Q: The target is ferrous iron transport protein A from a Clostridiaceae bacterium: MEPLETKLTLSDIPNGKSAVITEVIAEDGMRRRLQDLGFIVGNNVDSLNTAAIGDLTAYRINGTVIAIRKDDTDNILVEEINV

The starting nanobody, numbered sequentially like the target, is: QVQLVESGGGLVQAGGSLRLSCAASGNIGNIDIVGWYRQTPGSQRELVATINGEDLDTAGNTNYVDSVKGRFTISGDNAKNTVYLQMSSLKPEDTAVYYCNLLLRIGDTDLYIMYWGQGTQVTVSS

Computed backbone of the complex, before any changes:
Amino acid sequence: MEPLETKLTLSDIPNGKSAVITEVIAEDGMRRRLQDLGFIVGNNVDSLNTAAIGDLTAYRINGTVIAIRKDDTDNILVEEINV
Amino acid sequence: QVQLVESGGGLVQAGGSLRLSCAASGNIGNIDIVGWYRQTPGSQRELVATINGEDLDTAGNTNYVDSVKGRFTISGDNAKNTVYLQMSSLKPEDTAVYYCNLLLRIGDTDLYIMYWGQGTQVTVSS
């Protein structure tokens, strides 16, 4: 599904593609933890593959691989970048 | 930094058995989820089995892909930070590189730091 309002989320980025963080709209506690991991405006994030359980997906940010639930990646706004 | 080392792979005839080991070393925090995956050339990595919870040597929260149910058993040894995959009744289609995967929960969040091993080859001849 293409975002009609240009509100692309990290959940929308296919495996093997990359994106740039434009906004983190999670609640303050989660937002702060995501920012500590490098999910900050302007940083690149790579979508890798589906992680070990359910709706977890693996992302590379700042050289670290973080597995994140879809509920949380829905709150990370991005712009897709060319591979 | 955490390192995962798989061992126990090799060549085995159909119907045979192997036991894979995944030893975790380094600055290990709270282990929450451990999994075994496998991959054949040209395919995505496939989940095989997971175990999660505080006690890796308890059979509380295991999951298996349907194709291995009844043949494979995941287990652990908390004292050694090691997870095992006991493979029985092996079939040629089980041939793959097997990877250990470790997810460490970050605080009280549902975010995890993910680590992979380098893989161990399992080859099942007909």

A: All structures and outcomes here are computed, with each verdict resting on a predicted interface score rather than an experiment.

Q: The first trial is I106Q+M114I, in the binder's CDR3. What happens?

A: It is predicted to weaken binding. Q106 trades packing on target L37 for a hydrogen bond to R33. I114 keeps the backbone hydrogen bond to target V65 but packs on A67 instead of A58. Either lost hydrophobic contact could be responsible.

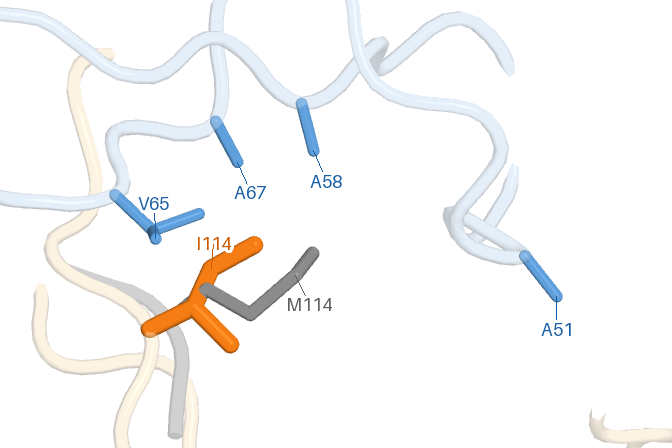
M114I beside target A51, A58, V65 and A67, with the old side chain gray, the new one orange and target residues blue. Dashes in these pictures mark polar contacts in a single prediction; a bond that most other predictions lack is treated as absent in the text.

Q: What about N101Y+Y112T, also in CDR3?

A: It is far inferior by the score, and the binder cannot be placed reliably. N101 has no stable target contact, whereas Y112 rests against target L56 and forms a backbone hydrogen bond with A67. Losing that ring may matter, as may the added bulk at 101.

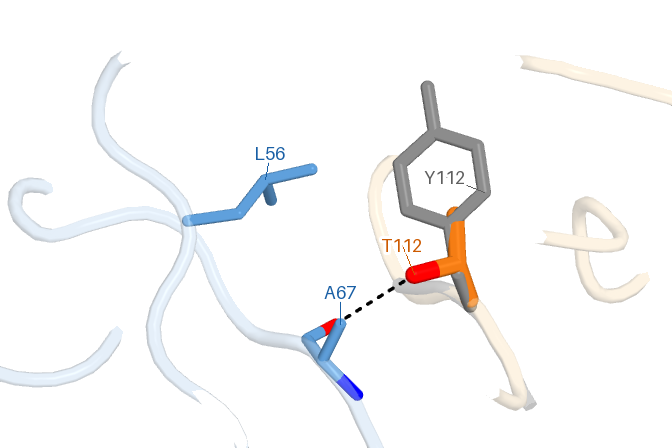
Y112T with target L56 and A67.

Q: And N101P+D110F?

A: Binding is predicted to weaken sharply, with no trustworthy pose. In the current lead, CDR3's D110 forms a salt bridge with target R69, which phenylalanine cannot do. Proline could also distort the start of the loop.

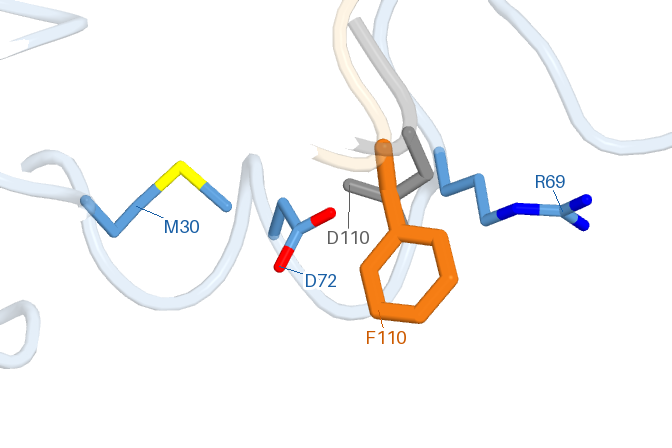
D110F with target M30, R69 and D72.

Q: How does N101D+L111N fare?

A: It is inferior by the score. Binder L111 nestles among target M30, L34 and I68. Asparagine keeps I68 and hydrogen-bonds to D72 and the R69 backbone, but loses the other hydrophobic partners. D101 makes no lasting contact. The new bonds, and extra packing elsewhere, apparently fail to compensate.

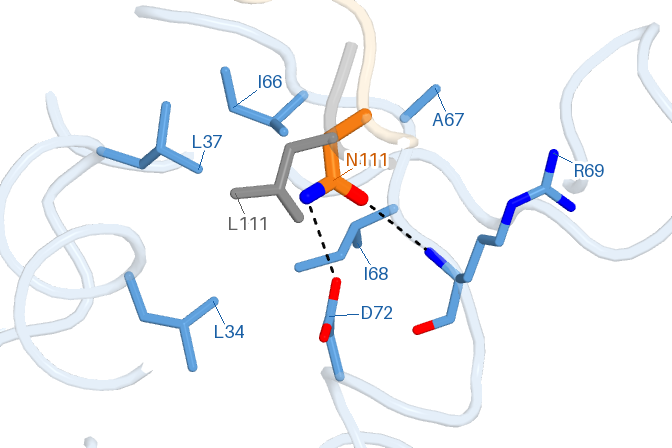
L111N with target L34, I68, R69, D72 and their neighbors.

Q: What does N30G+M114S do?

A: It is predicted to weaken binding. Binder position 30, in CDR1, has no settled contact either way. S114 still bonds to and touches target V65 but no longer reaches A58, suggesting that methionine's long, nonpolar side chain is useful.

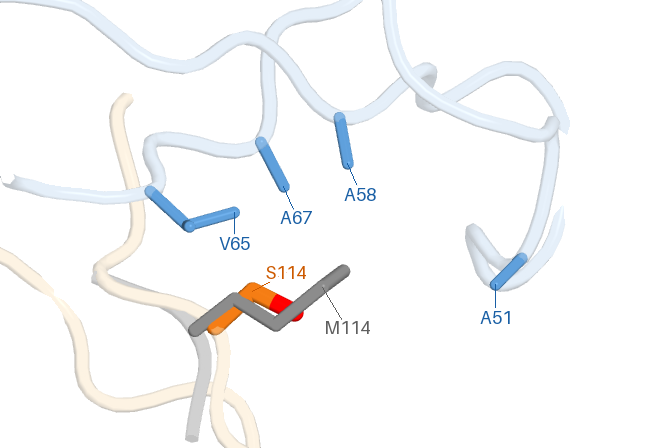
M114S with target A51, A58, V65 and A67.

Q: Next is Y112F+I113R.

A: The score is essentially unchanged. F112 preserves the contact with target L56 and the backbone bond to A67, so the tyrosine hydroxyl seems dispensable. Like isoleucine, binder R113 only grazes the target's T64 to I66 strand, though it also brushes L37.

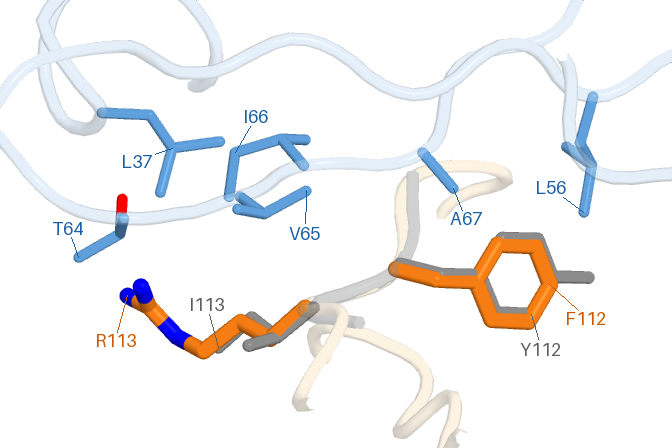
Y112F+I113R with target L37, L56 and T64 through A67.

Q: What comes of D110R+Y112V?

A: A large weakening of binding is predicted, and no dependable pose emerges. Arginine puts a positive charge where the binder pairs with target R69, while valine removes the ring lying on L56. Both are plausible causes.

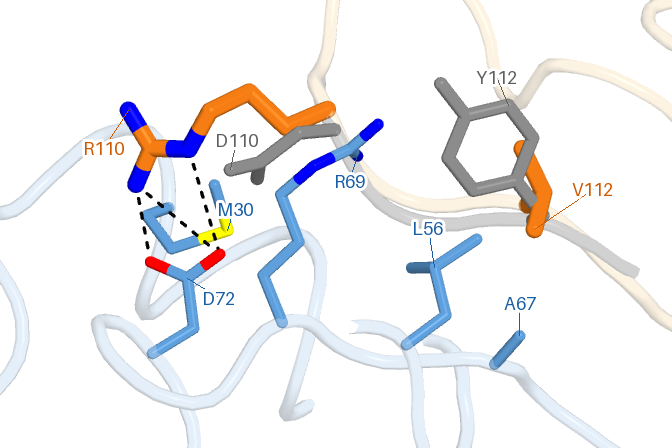
D110R+Y112V with target M30, L56, A67, R69 and D72.

Q: How about T109D+I113L?

A: It is level with the current lead by the score. In CDR3, T109 leans on the target's helical R33; aspartate forms a salt bridge with it and touches M30. L113 still only skims the strand. The added charge pair brings no evident gain, perhaps because charged groups must shed water to pair.

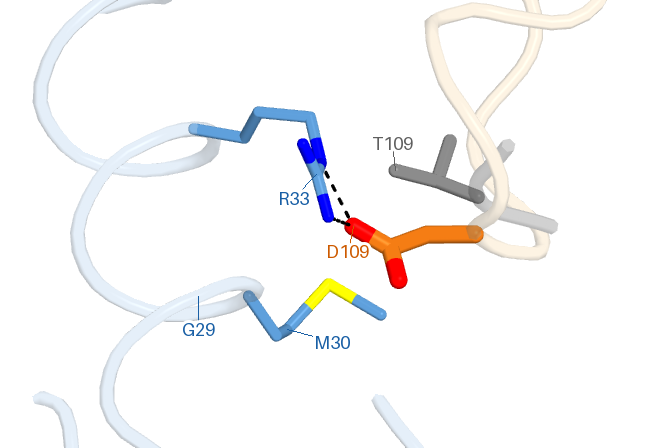
T109D with target G29, M30 and R33.

Q: And L103F+D108E, both in CDR3?

A: This pair is inferior by the score. L103 lightly touches target A52, L56 and A67, while phenylalanine sits firmly against A51 and A67. Neither acid at binder position 108 holds a contact. These contacts do not explain the decline.

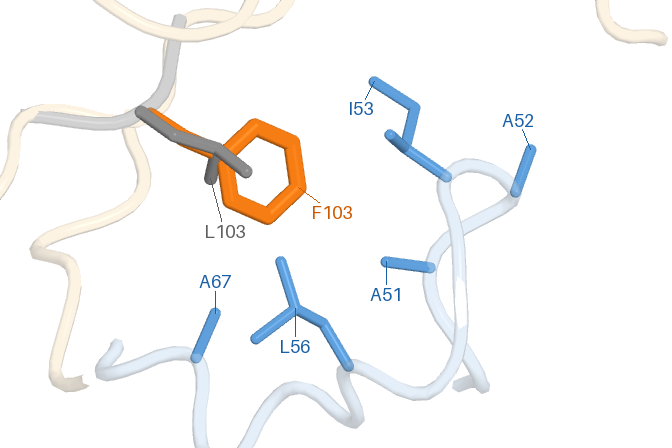
L103F with target A51, A52, I53, L56 and A67.

Q: What happens with T109I+M114L?

A: The pair is predicted to weaken binding. I109 adds target M30 to its R33 contact, and binder L111 gains R33 and I66. However, L114 retains only V65. Isoleucine, serine and leucine at 114 all lose A58, which hints that methionine's reach matters, though each comes with another edit.

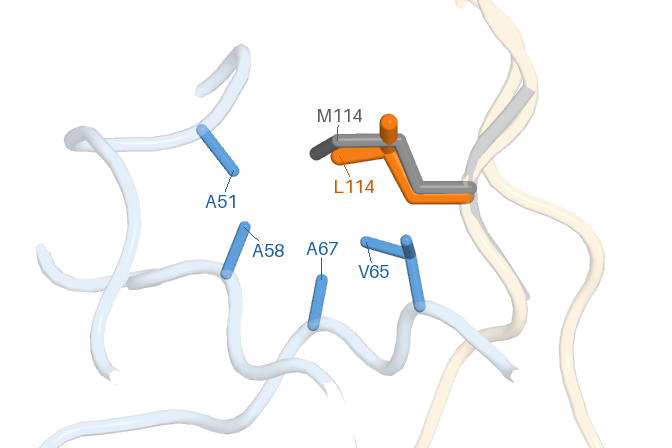
M114L with target A51, A58, V65 and A67.

Q: What about I106E+M114W?

A: By the score it is far inferior, and the pose is uncertain. Glutamate puts a charge where the binder meets hydrophobic target L37, and tryptophan may be too bulky for the space by A58 and V65.

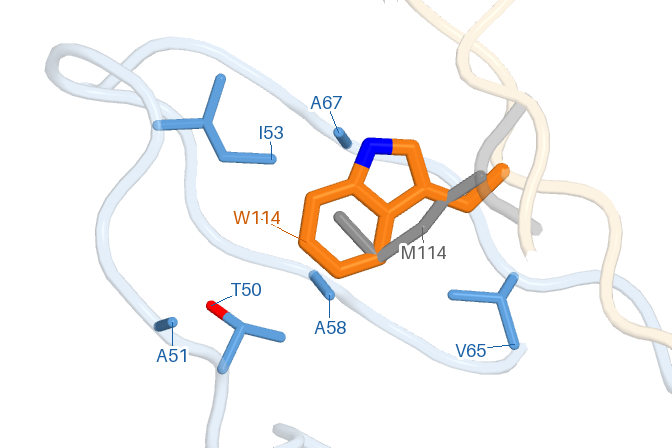
M114W with target T50, A51, I53, A58, V65 and A67.

Q: How does T109V+Y112W fare?

A: It is predicted to strengthen binding and becomes the current lead. V109 contacts target M30 as well as R33. W112 keeps L56 and the backbone bond while spreading onto A67 and R69, and binder L111 gains R33. Broader packing probably helps, but neither edit can be credited alone.

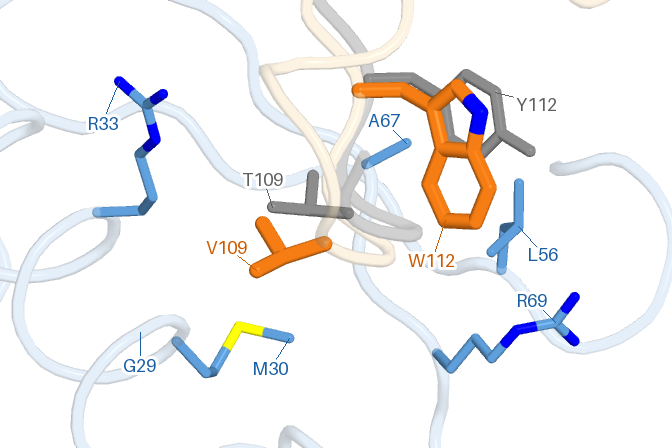
T109V+Y112W with target G29, M30, R33, L56, A67 and R69.

Q: With those carried forward, what does D110V+M114W do?

A: It is far inferior by the score, with no reliable placement. Valine cannot form the salt bridge to target R69, and tryptophan may crowd A58 and V65. Both trials containing W114 lose a clear pose, but both also alter another contact residue.

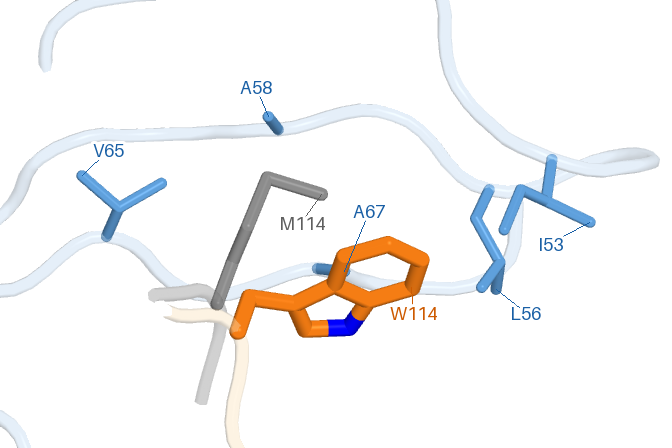
M114W laid onto the earlier design's pose, with target I53, L56, A58, V65 and A67.

Q: Next is T50S+I113L.

A: Predicted binding stays about the same, so the current lead stands. Binder T50, in CDR2, touches I53 in a target loop, and the smaller serine loses that contact. L113 remains at the fringe of the target strand. Neither swap seems to matter much.

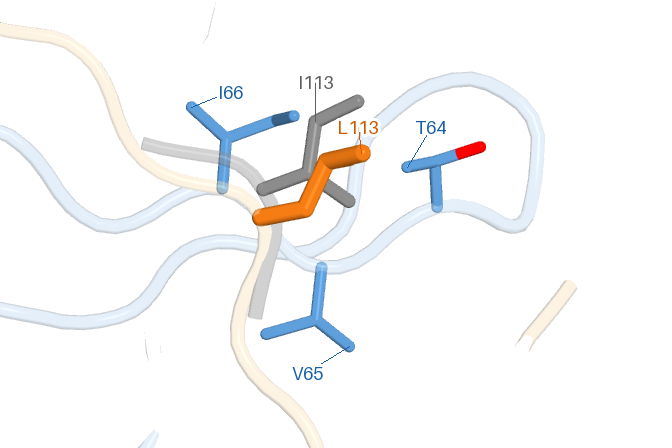
I113L with target T64, V65 and I66.

Q: And L111M+W112D?

A: Binding is predicted to weaken. M111 keeps target L34 and I68 but exchanges M30 and R33 for I66 and D72. D112 retains the backbone bond to A67 yet loses all of tryptophan's packing, suggesting that backbone pairing cannot replace a ring here.

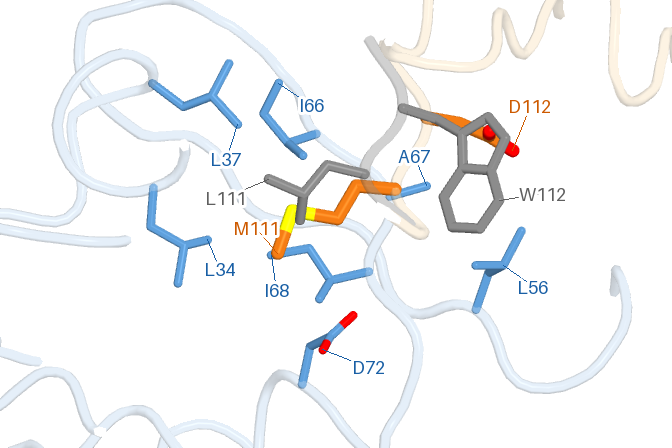
L111M+W112D with target L34, L37, L56, I66, A67, I68 and D72.

Q: What comes of L103I+D110E?

A: It is far inferior by the score. E110 keeps the salt bridge to target R69 but no longer packs against it, and I103 loses leucine's light touches on I53, L56 and A67. Such modest changes hardly explain so large a drop, though the longer acid or the branching at 103 might strain the loop.

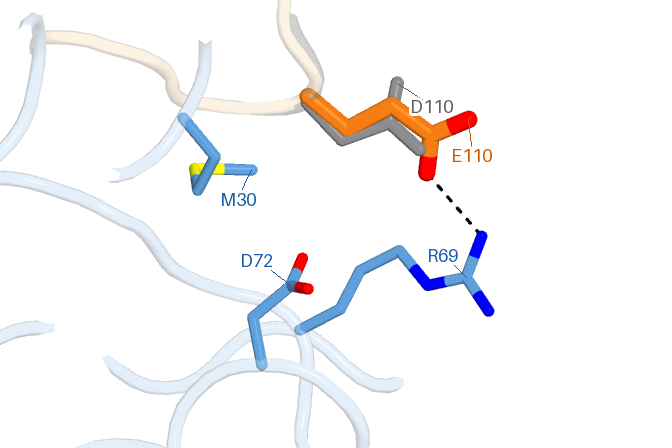
D110E with target M30, R69 and D72.

Q: How about G29D+D32Y, in the binder's CDR1?

A: It is superior by the score and becomes the current lead. Neither original residue holds a target contact, nor does D29, while Y32 just brushes target R69. Tyrosine can lie against arginine or accept a hydrogen bond from it, but so faint a contact leaves the gain largely unexplained.

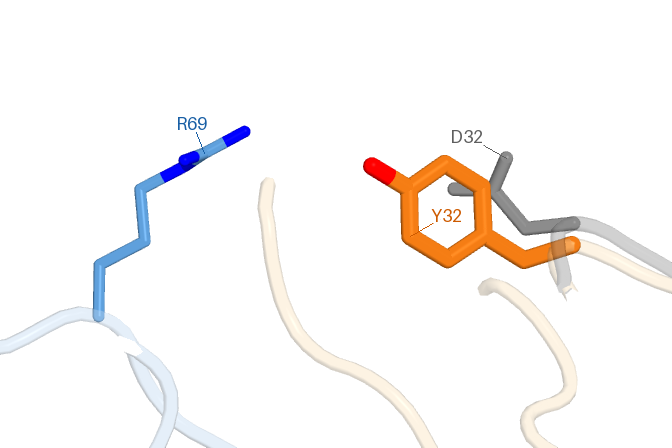
D32Y with target R69.

Q: On that background, what does W112F+I113R do?

A: It is predicted to strengthen binding and is kept. F112 retains target L56 and A67, including the backbone bond, but releases R69, which now hydrogen-bonds to binder Y32. R113 only grazes L37 and the strand. The smaller ring may let Y32 engage R69, which would fit F112 and R113 bringing no gain earlier, when Y32 is absent.

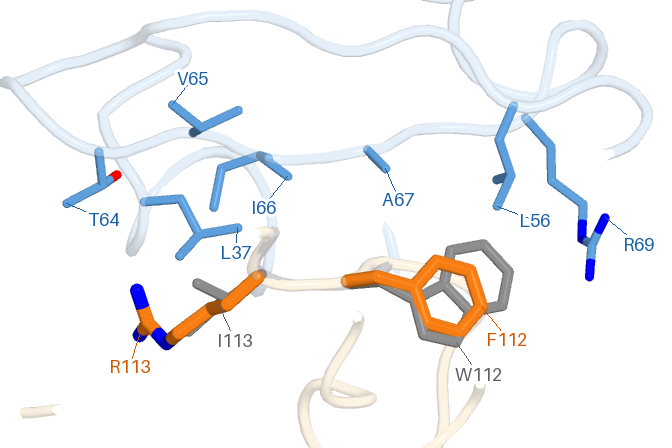
W112F+I113R with target L37, L56, T64 through A67, and R69.

Q: Which design is best overall?

A: This last one, with G29D+D32Y+T109V+Y112F+I113R relative to the start. It is far superior to the starting design by the score, and its interface is confidently modelled. Its sequence is: QVQLVESGGGLVQAGGSLRLSCAASGNIDNIYIVGWYRQTPGSQRELVATINGEDLDTAGNTNYVDSVKGRFTISGDNAKNTVYLQMSSLKPEDTAVYYCNLLLRIGDVDLFRMYWGQGTQVTVSS

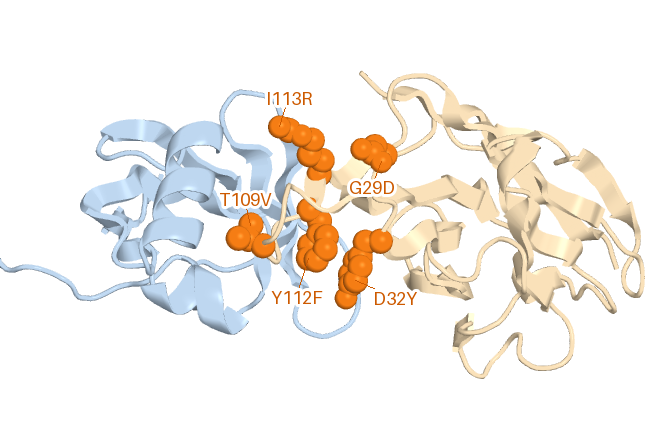
The final complex, with the target pale blue, the binder pale orange and side chains that differ from the start as orange spheres.

Q: What does this target want from a binder?

A: The predictions favor a CDR3 that pairs its backbone with the target strand at V65 and A67, through binder positions 114 and 112. They favor an aromatic ring at 112 over target L56, and flexible methionine at 114 reaching A58. Against the target helix, they favor nonpolar side chains: I106 on L37, V109 on M30 and R33, and L111 among M30, R33, L34 and I68.

Target R69 appears best served by the binder's short, acidic D110, joined by a hydrogen bond from Y32. Binder I33, Y37, Q44, T50 and W116 complete the modelled interface along the target loop from N49 to I53. Binder position 113 tolerates both leucine and arginine.

Since every edit comes paired, the cautions are inferences. The predictions disfavor replacing binder D110, even with glutamate, putting polar residues at 106 or 111, removing the ring at 112, and substituting L103 or M114.